The target is a phage tail protein from Oscillospiraceae, possibly a single domain of it.

Target sequence: MQVGCFGGLVFSVDSNKVFTMQDIQGSTGSDWATHNTINGKPKSELTGQKLKAYKFTVTLDAQYGVKPREMLANIQRMAEEGTVDYLIIGSDPVGMCLFKLTDASDAWDCVAAGGRLVRCKIDLSFEEYA

Starting binder sequence: SNKLRKLRALQRQRRRVQAQIEDVRAEMAAILAAGDLDEDAEIELREDRNYIELLRSAISLLDKYIERLRA

Computed backbone of the complex, before any changes:
């Protein structure tokens, strides 16, 4: 079973499990500056490295024994506090650096009578903490 | 050192995952102690067992990386 971890949260890649990770996307890049030359094409110089970013969607669903409202509140608290930790997916940490949880956006898929949250999706965004 | 910082961070994460396992075990114990197990209680117990398996997989993963750093 392949899992991921961040700040004590545990994610699964199995679509029939709690905290199922979906649509994992990463970005890595660099900053460049271009300056003119007298008799030729402009020249480019590496000025820095962009912070790595990762994002994915997790699904919270009460039918798997998870309390979605409590888990959502915990994730929201972590994002508000700017939690920093290693992001691990599979057998290794993603990169060799720390990540901060910068955004958690929730969409409620199923709400029962009385406003009880039954299922939601949360888009999580992480940025390298250098 | 950088290696020591990484090790402490992973051990902290491991402690948080282990605490979640104990919380789920306590919840399961409370359901069983209440006695009369209807279909909803049996479903909750099954899903709690599945969640513990997920959490234990994370402990195993963290232990492997911690061991790798200590090597």
């Amino acid at each position: 079973m392949q899992v991921g971890c961040f700040g004590g949260l545990v994610f699964s890649v199995d679509s029939n499990k709690v905290f199922t990770m979906q649509d994992i996307q990463g970005s890595t890049g660099s900053d460049w500056a271009t300056h003119n030359t007298i008799n030729g094409k402009p020249k480019s110089e590496l000025t820095g490295q962009k912070l790595k970013a990762y994002k994915f969607t997790v699904t919270l669903d009460a039918q798997y024994g998870v309390k979605p409202r409590e888990m959502l509140a915990n994730i929201q608290r972590m994002a508000e506090e700017g939690t920093v930790d290693y992001l691990i997916i599979g057998s290794d940490p993603v990169g060799m650096c720390l990540f901060k949880l910068t955004d958690a956006s929730d969409a409620w898929d199923c709400v029962a009578a009385g406003g009880r949250l039954v299922r939601c999706k949360i888009d999580l965004s992480f940025e390298e903490y250098a | 050192s950088n290696k020591l910082r990484k090790l402490r961070a992973l051990q902290r994460q491991r402690r948080r995952v282990q605490a979640q396992i104990e919380d789920v075990r306590a919840e399961m114990a409370a359901i069983l102690a209440a006695g009369d197990l209807d279909e909803d209680a049996e479903i909750e117990l099954r899903e709690d067992r599945n969640y513990i398996e997920l959490l234990r997989s994370a402990i195993s993963l963290l232990d492997k990386y911690i061991e790798r750093l200590r090597a």

Every effect described here rests on a computed assessment of a predicted interface, so neither structures nor outcomes are measurements.

The first design carries the binder mutations Q20N+L54V, and its predicted binding is reduced. L54, in the binder's second helix, lies against the target's M1, V3, V10 and S12, whereas the shorter valine keeps only M1. In the first helix, N20 loses the hydrogen bond that glutamine makes to the backbone of target G8. Either loss of reach could explain the decline, and the starting design is retained.

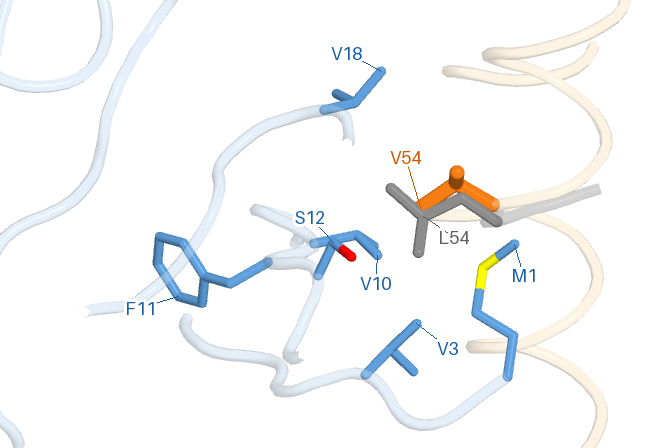
L54V beside target M1, V3, V10 and S12, with the old side chain in gray, the new one in orange and target residues in blue. Dashes in these pictures mark polar contacts in a single prediction; the text counts only contacts that most of the models share.

With E27K+E47S, predicted binding is essentially unchanged. In the first helix, K27 replaces a salt bridge to target K67 with two neighboring positive charges. In the second, S47 stays against target G65 and adds a hydrogen bond to its backbone, while binder Y51 gains contact with target M71. Gains and losses may cancel, or all may be minor. Neither mutation is kept.

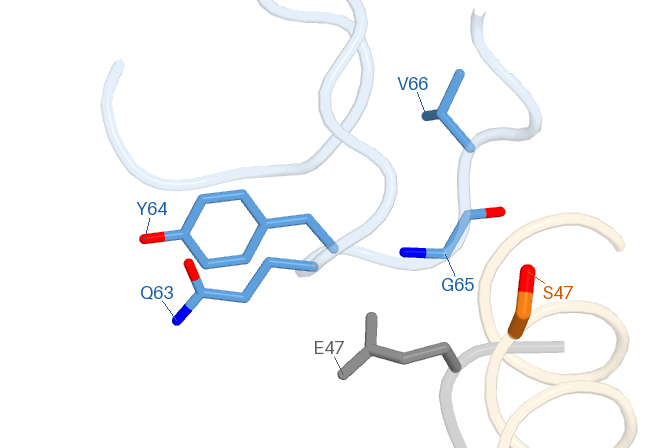
E47S near target Q63, Y64 and G65.

S57W alone gives a poorer predicted binder than the start. The second-helix serine only grazes target M1 and V3, and tryptophan rests against both. Binder R16 also gains contact with target G7, but binder L61 loses target G90. The bulky ring may shift the helix enough to outweigh the surface it adds, and serine stays.

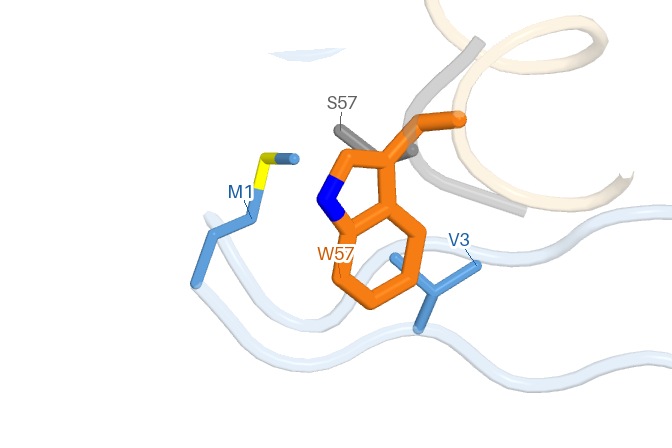
S57W next to target M1 and V3.

A58K+R68H comes out far behind the start in the prediction and is discarded. The model cannot place this binder reliably, so only the original contacts offer clues, both in the second helix. A58 sits against target V10, where a long, charged lysine would probably fit badly. R68 forms a salt bridge with target D92, which a shorter, mostly neutral histidine is unlikely to preserve.

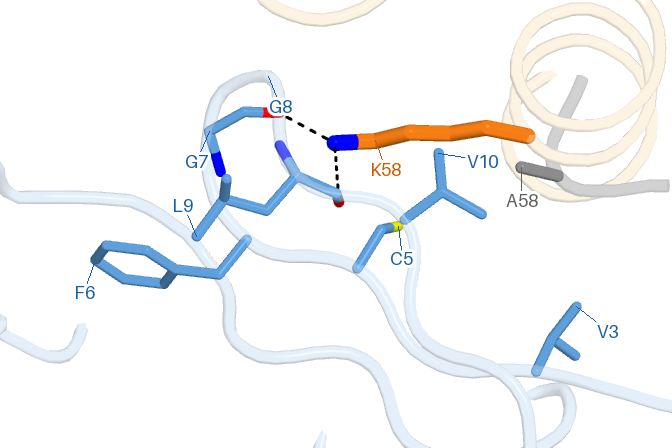
A58K with target V3, C5, V10 and neighboring residues.

V17I+E47W leaves predicted binding about where it was. In the first helix, isoleucine touches the same target residues as valine, G8 and V10. W47 keeps target G65 and adds both packing and a backbone hydrogen bond at target A62. Elsewhere, binder L62 meets target C5, while binder Q13 loses its hydrogen bond to target D85. The larger side chains bring no net benefit and are not adopted.

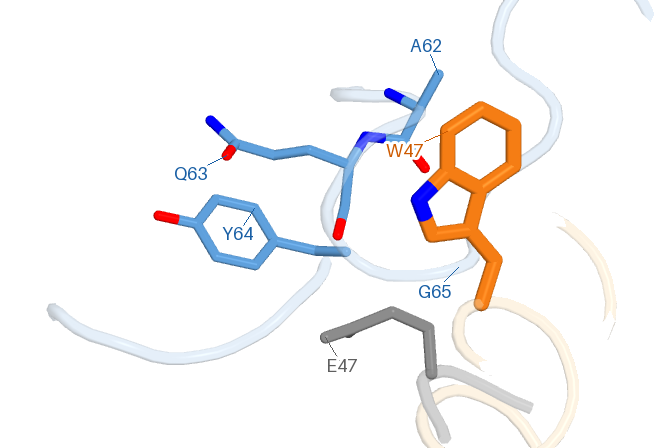
E47W alongside target A62, Q63, Y64 and G65.

Predicted binding is reduced by L54Q+Y65E, and the start remains the best design so far. The binder's placement is too uncertain for new contacts to be read. Glutamine puts a polar amide where leucine covered target M1, V3 and V10. Farther along the second helix, glutamate replaces a ring that lay on target P93 and may bring negative charge near target D92. Either could be unfavorable.

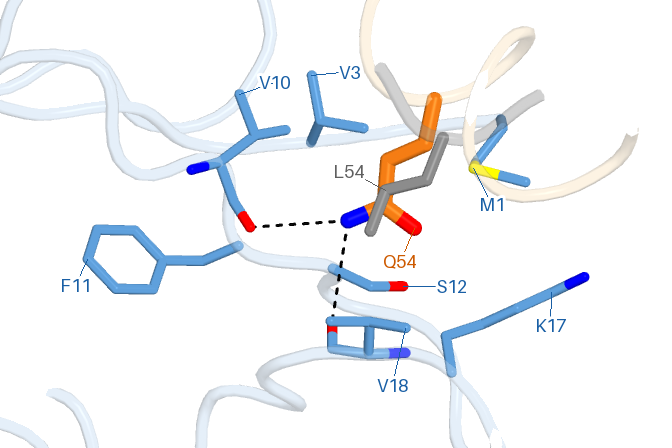
L54Q among target M1, V3, V10 and S12.

The design with K6Y+L54D is a poorer predicted binder and is set aside. It has no dependable binding geometry, so it is unclear whether tyrosine could take over the contact of K6, early in the first helix, with target Y86. Aspartate at binder position 54 is a plausible liability, since burying a carboxylate against the target's methionine and valines means stripping away its water with little in return.

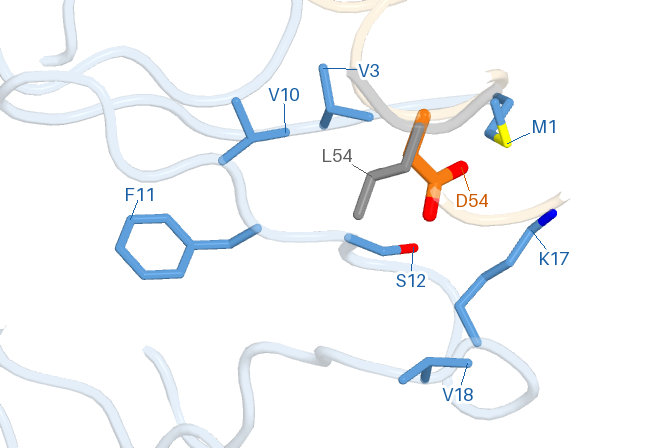
L54D with target M1, V3, V10 and S12.

Q20G+L54F comes out roughly level with the start in the prediction. Glycine gives up the hydrogen bond to target G8. F54 leaves target V3 but spreads over M1, V10, F11, S12, V18 and F19. Other contacts rearrange: binder K6 moves from target Y86 to D92 and P93, binder N2 reaches target M96, and binder L61 loses target I88 and G90. Position 54 apparently tolerates another large hydrophobic residue, but the pair is not carried forward.

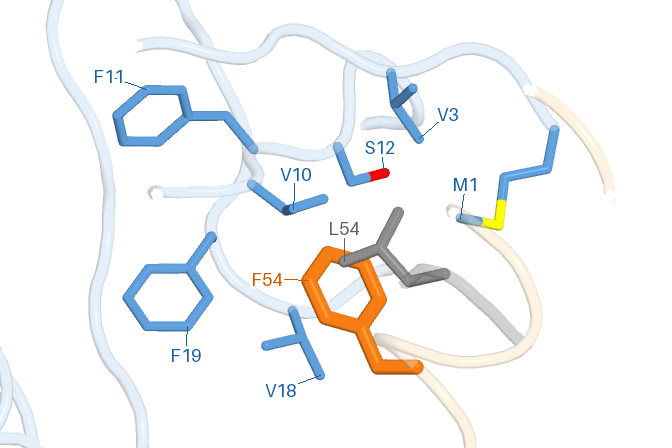
L54F amid target M1, V10, F11, S12, V18 and F19.

For K6Q+L62F, predicted binding is reduced relative to the start. Q6 lacks the lysine's contact with target Y86 and only brushes M96. In the second helix, F62 reaches target C5, whereas leucine scarcely met target I88. That new contact may not repay the loss at Y86, or the ring may itself be awkward. Both mutations are dropped.

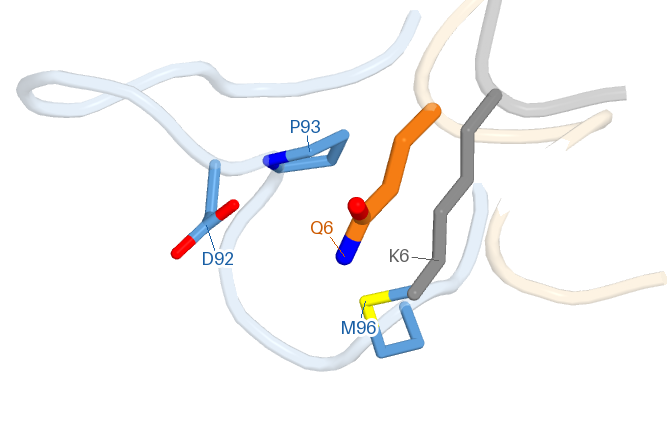
K6Q near target D92, P93 and M96, with the old binder overlaid on the new pose.

K6M yields a better predicted binder and becomes the best design so far. Methionine preserves the contact with target Y86 and extends to M96, and binder R12 gains a salt bridge with target D85. Because the mutation stands alone, the benefit can be assigned to it. A flexible, nonpolar chain probably suits these aromatic and sulfur-containing neighbors better than a charged or amide tip does.

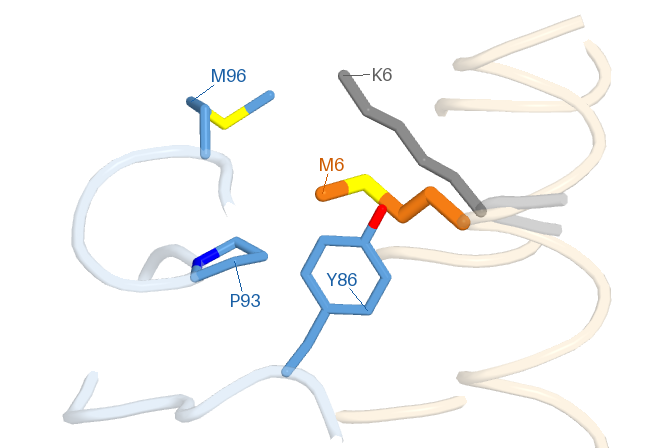
K6M with target Y86, P93 and M96.

Adding Y65K to the K6M design makes no appreciable difference to predicted binding. In this background, Y65 lies on target I88 and P93 and hydrogen-bonds to the backbone of G90, S91 and D92. Lysine retains only the I88 contact and the S91 bond. The tyrosine's network thus seems to be worth less than its extent suggests, though lysine offers no advantage and is not kept.

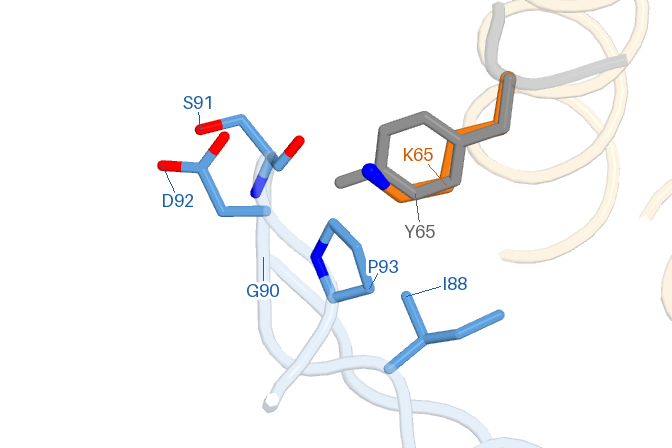
Y65K beside target I88 and the loop from G90 to P93.

R16S+L62M falls behind the K6M design in the prediction and goes no further. R16, in the first helix, hydrogen-bonds to the backbone of target G7 and covers G8, which serine hardly reaches. M62 contacts target C5 and binder S57 gains target M1, but binder L61 loses target I88. Uncovering the glycine loop may be costly, although this is also the second replacement of L62 to accompany a decline.

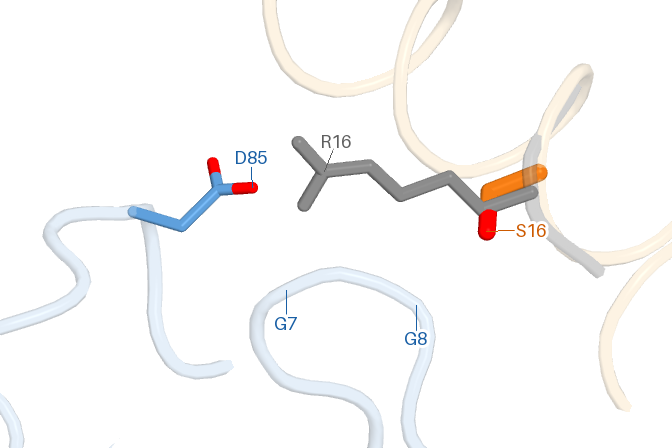
R16S near target G7, G8 and D85.

Q13F+Q20Y is a much poorer predicted binder than the K6M design, with no reliable placement on the target, and is abandoned. In the first helix, Q13 nestles against target F6, G7 and D85 and hydrogen-bonds to D85 and the backbone of Y86. Phenylalanine cannot make those bonds, and two aromatic rings may crowd the target's glycine loop. Q20G was tolerated alongside L54F, so losing the bond from binder Q20 to target G8 is unlikely to be the whole explanation.

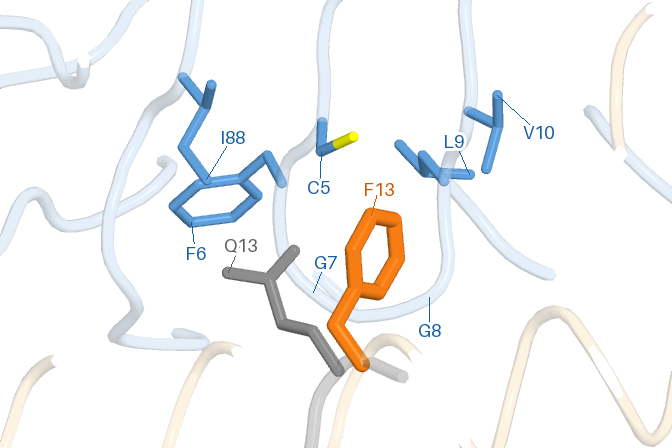
Q13F with target C5, F6, G7, G8 and I88.

L54R+L55I reduces predicted binding, so the K6M design stands. R54 holds on to target S12 but loses V3 and V10, and its neighbor I55 no longer rests on V10. The first helix readjusts too: binder R16 replaces R12 as the partner of target D85, and binder Q13 shifts from target G7 toward C5 and F6. The weakened hydrophobic cover over target V10 is a likely cause.

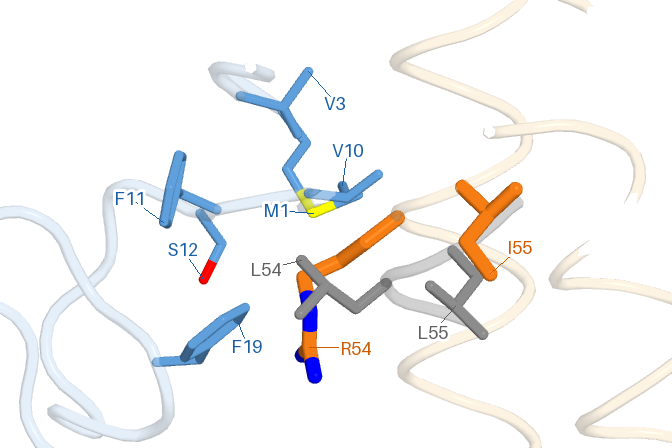
L54R+L55I facing target M1, V3, V10, F11 and S12.

With R16M+E47K, predicted binding is improved, and both mutations join K6M in the best design so far. M16 gives up arginine's hydrogen bond but lies across target G7 and G8. Together with the serine result, this suggests that covering the loop matters more than bonding to it. K47 keeps the glutamate's contacts with target Y64 and G65 and adds Q63. Neither mutation is tested alone, so the credit cannot be divided.

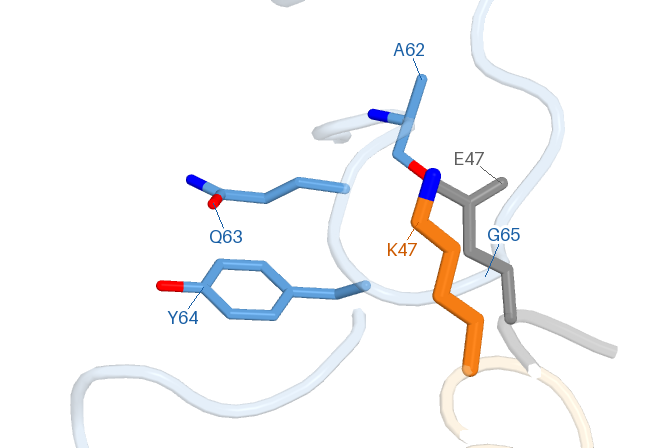
E47K against target Q63, Y64 and G65.

A9V+Y51P lands far behind the best design so far in the prediction and is not retained. In the first helix, V9 touches target Y86 just as alanine does, and binder L10 joins it. In the second, P51 loses the tyrosine's contact with target V18 and only skims Y64, while binder K47 loses target Q63 and G65. Proline lacks the backbone NH that a helix needs, so local distortion is the likelier cause, though valine is not cleared.

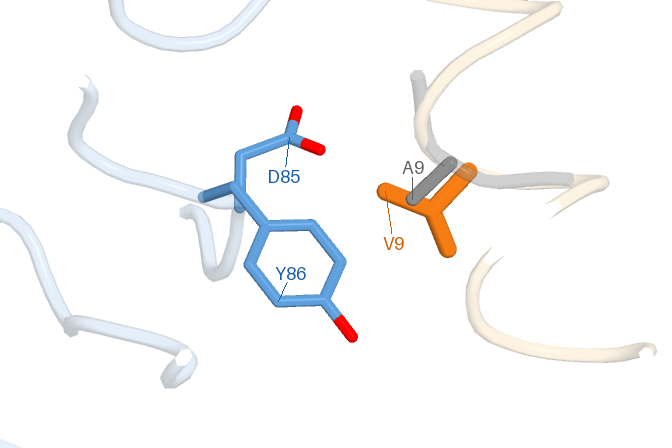
A9V next to target D85 and Y86.

D48S+Y65V comes out ahead of the best design so far in the prediction, and both mutations are kept. Neither aspartate nor serine at position 48, in the second helix, has a lasting target contact. V65 retains target P93 but sheds the tyrosine's other contacts and its backbone bonds to S91 and D92. Binder L61 gains target S91, and binder Q13 gains a bond to the backbone of target F6. A smaller residue may let the helices settle more closely, but the contacts do not clearly explain the gain, and D48S may contribute indirectly.

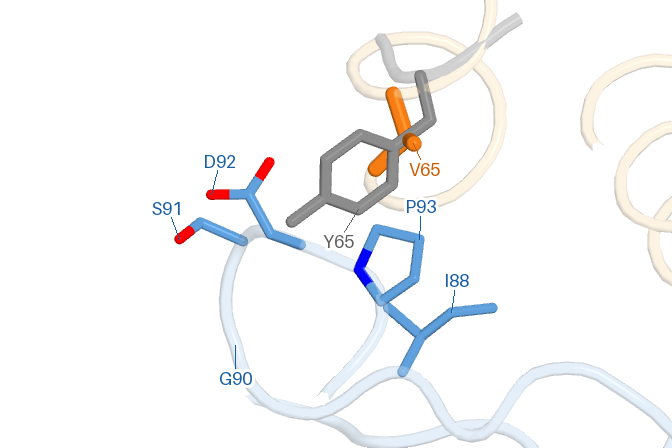
Y65V beside target I88, S91, D92 and P93.

The best design overall is K6M+R16M+E47K+D48S+Y65V, a far better predicted binder than the start, with a confidently modelled interface.

Final binder sequence: SNKLRMLRALQRQRRMVQAQIEDVRAEMAAILAAGDLDEDAEIELRKSRNYIELLRSAISLLDKVIERLRA

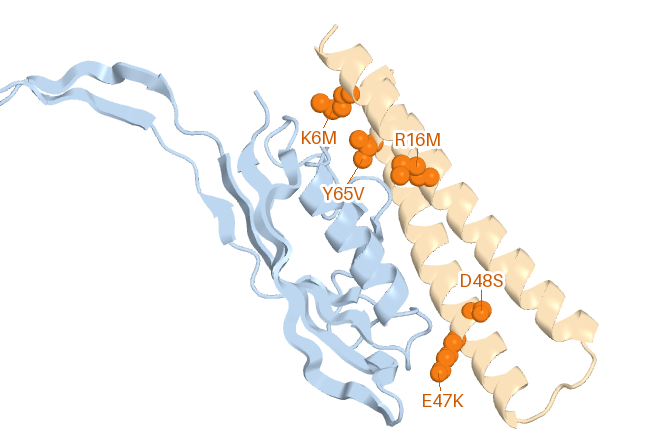
The final complex, with the target in pale blue, the binder in pale orange and the side chains that differ from the start as orange spheres.

The predictions favor a binder whose second helix covers the target's hydrophobic strands around V3 and V10. Binder position 54 calls for a large nonpolar side chain, leucine or possibly phenylalanine, supported by L55, small residues at 57 and 58, and L61 reaching toward target I88. Designs with a shorter, polar or charged residue at 54 all fall behind, although each carries a second mutation.

On the first helix, the predictions favor methionine at 6 against target Y86 and M96, the only gain traced to a single mutation. Glutamine at 13 supplies hydrogen bonds to target D85 and the nearby backbone, and a long side chain at 16 covers target G7 and G8. The best design also pairs binder R12 with target D85 and binder R68 with target D92, though neither salt bridge is tested in isolation.

The edges appear more permissive. Binder position 47 accepts varied side chains, with lysine in the best design, and valine at 65 suffices against target P93. The changes to avoid, mostly on the evidence of paired mutations, are aromatic rings at 13 and 20 together, tryptophan at 57, lysine at 58, replacements for L62 and proline within the second helix. Added contacts alone are a poor guide to predicted binding on this target.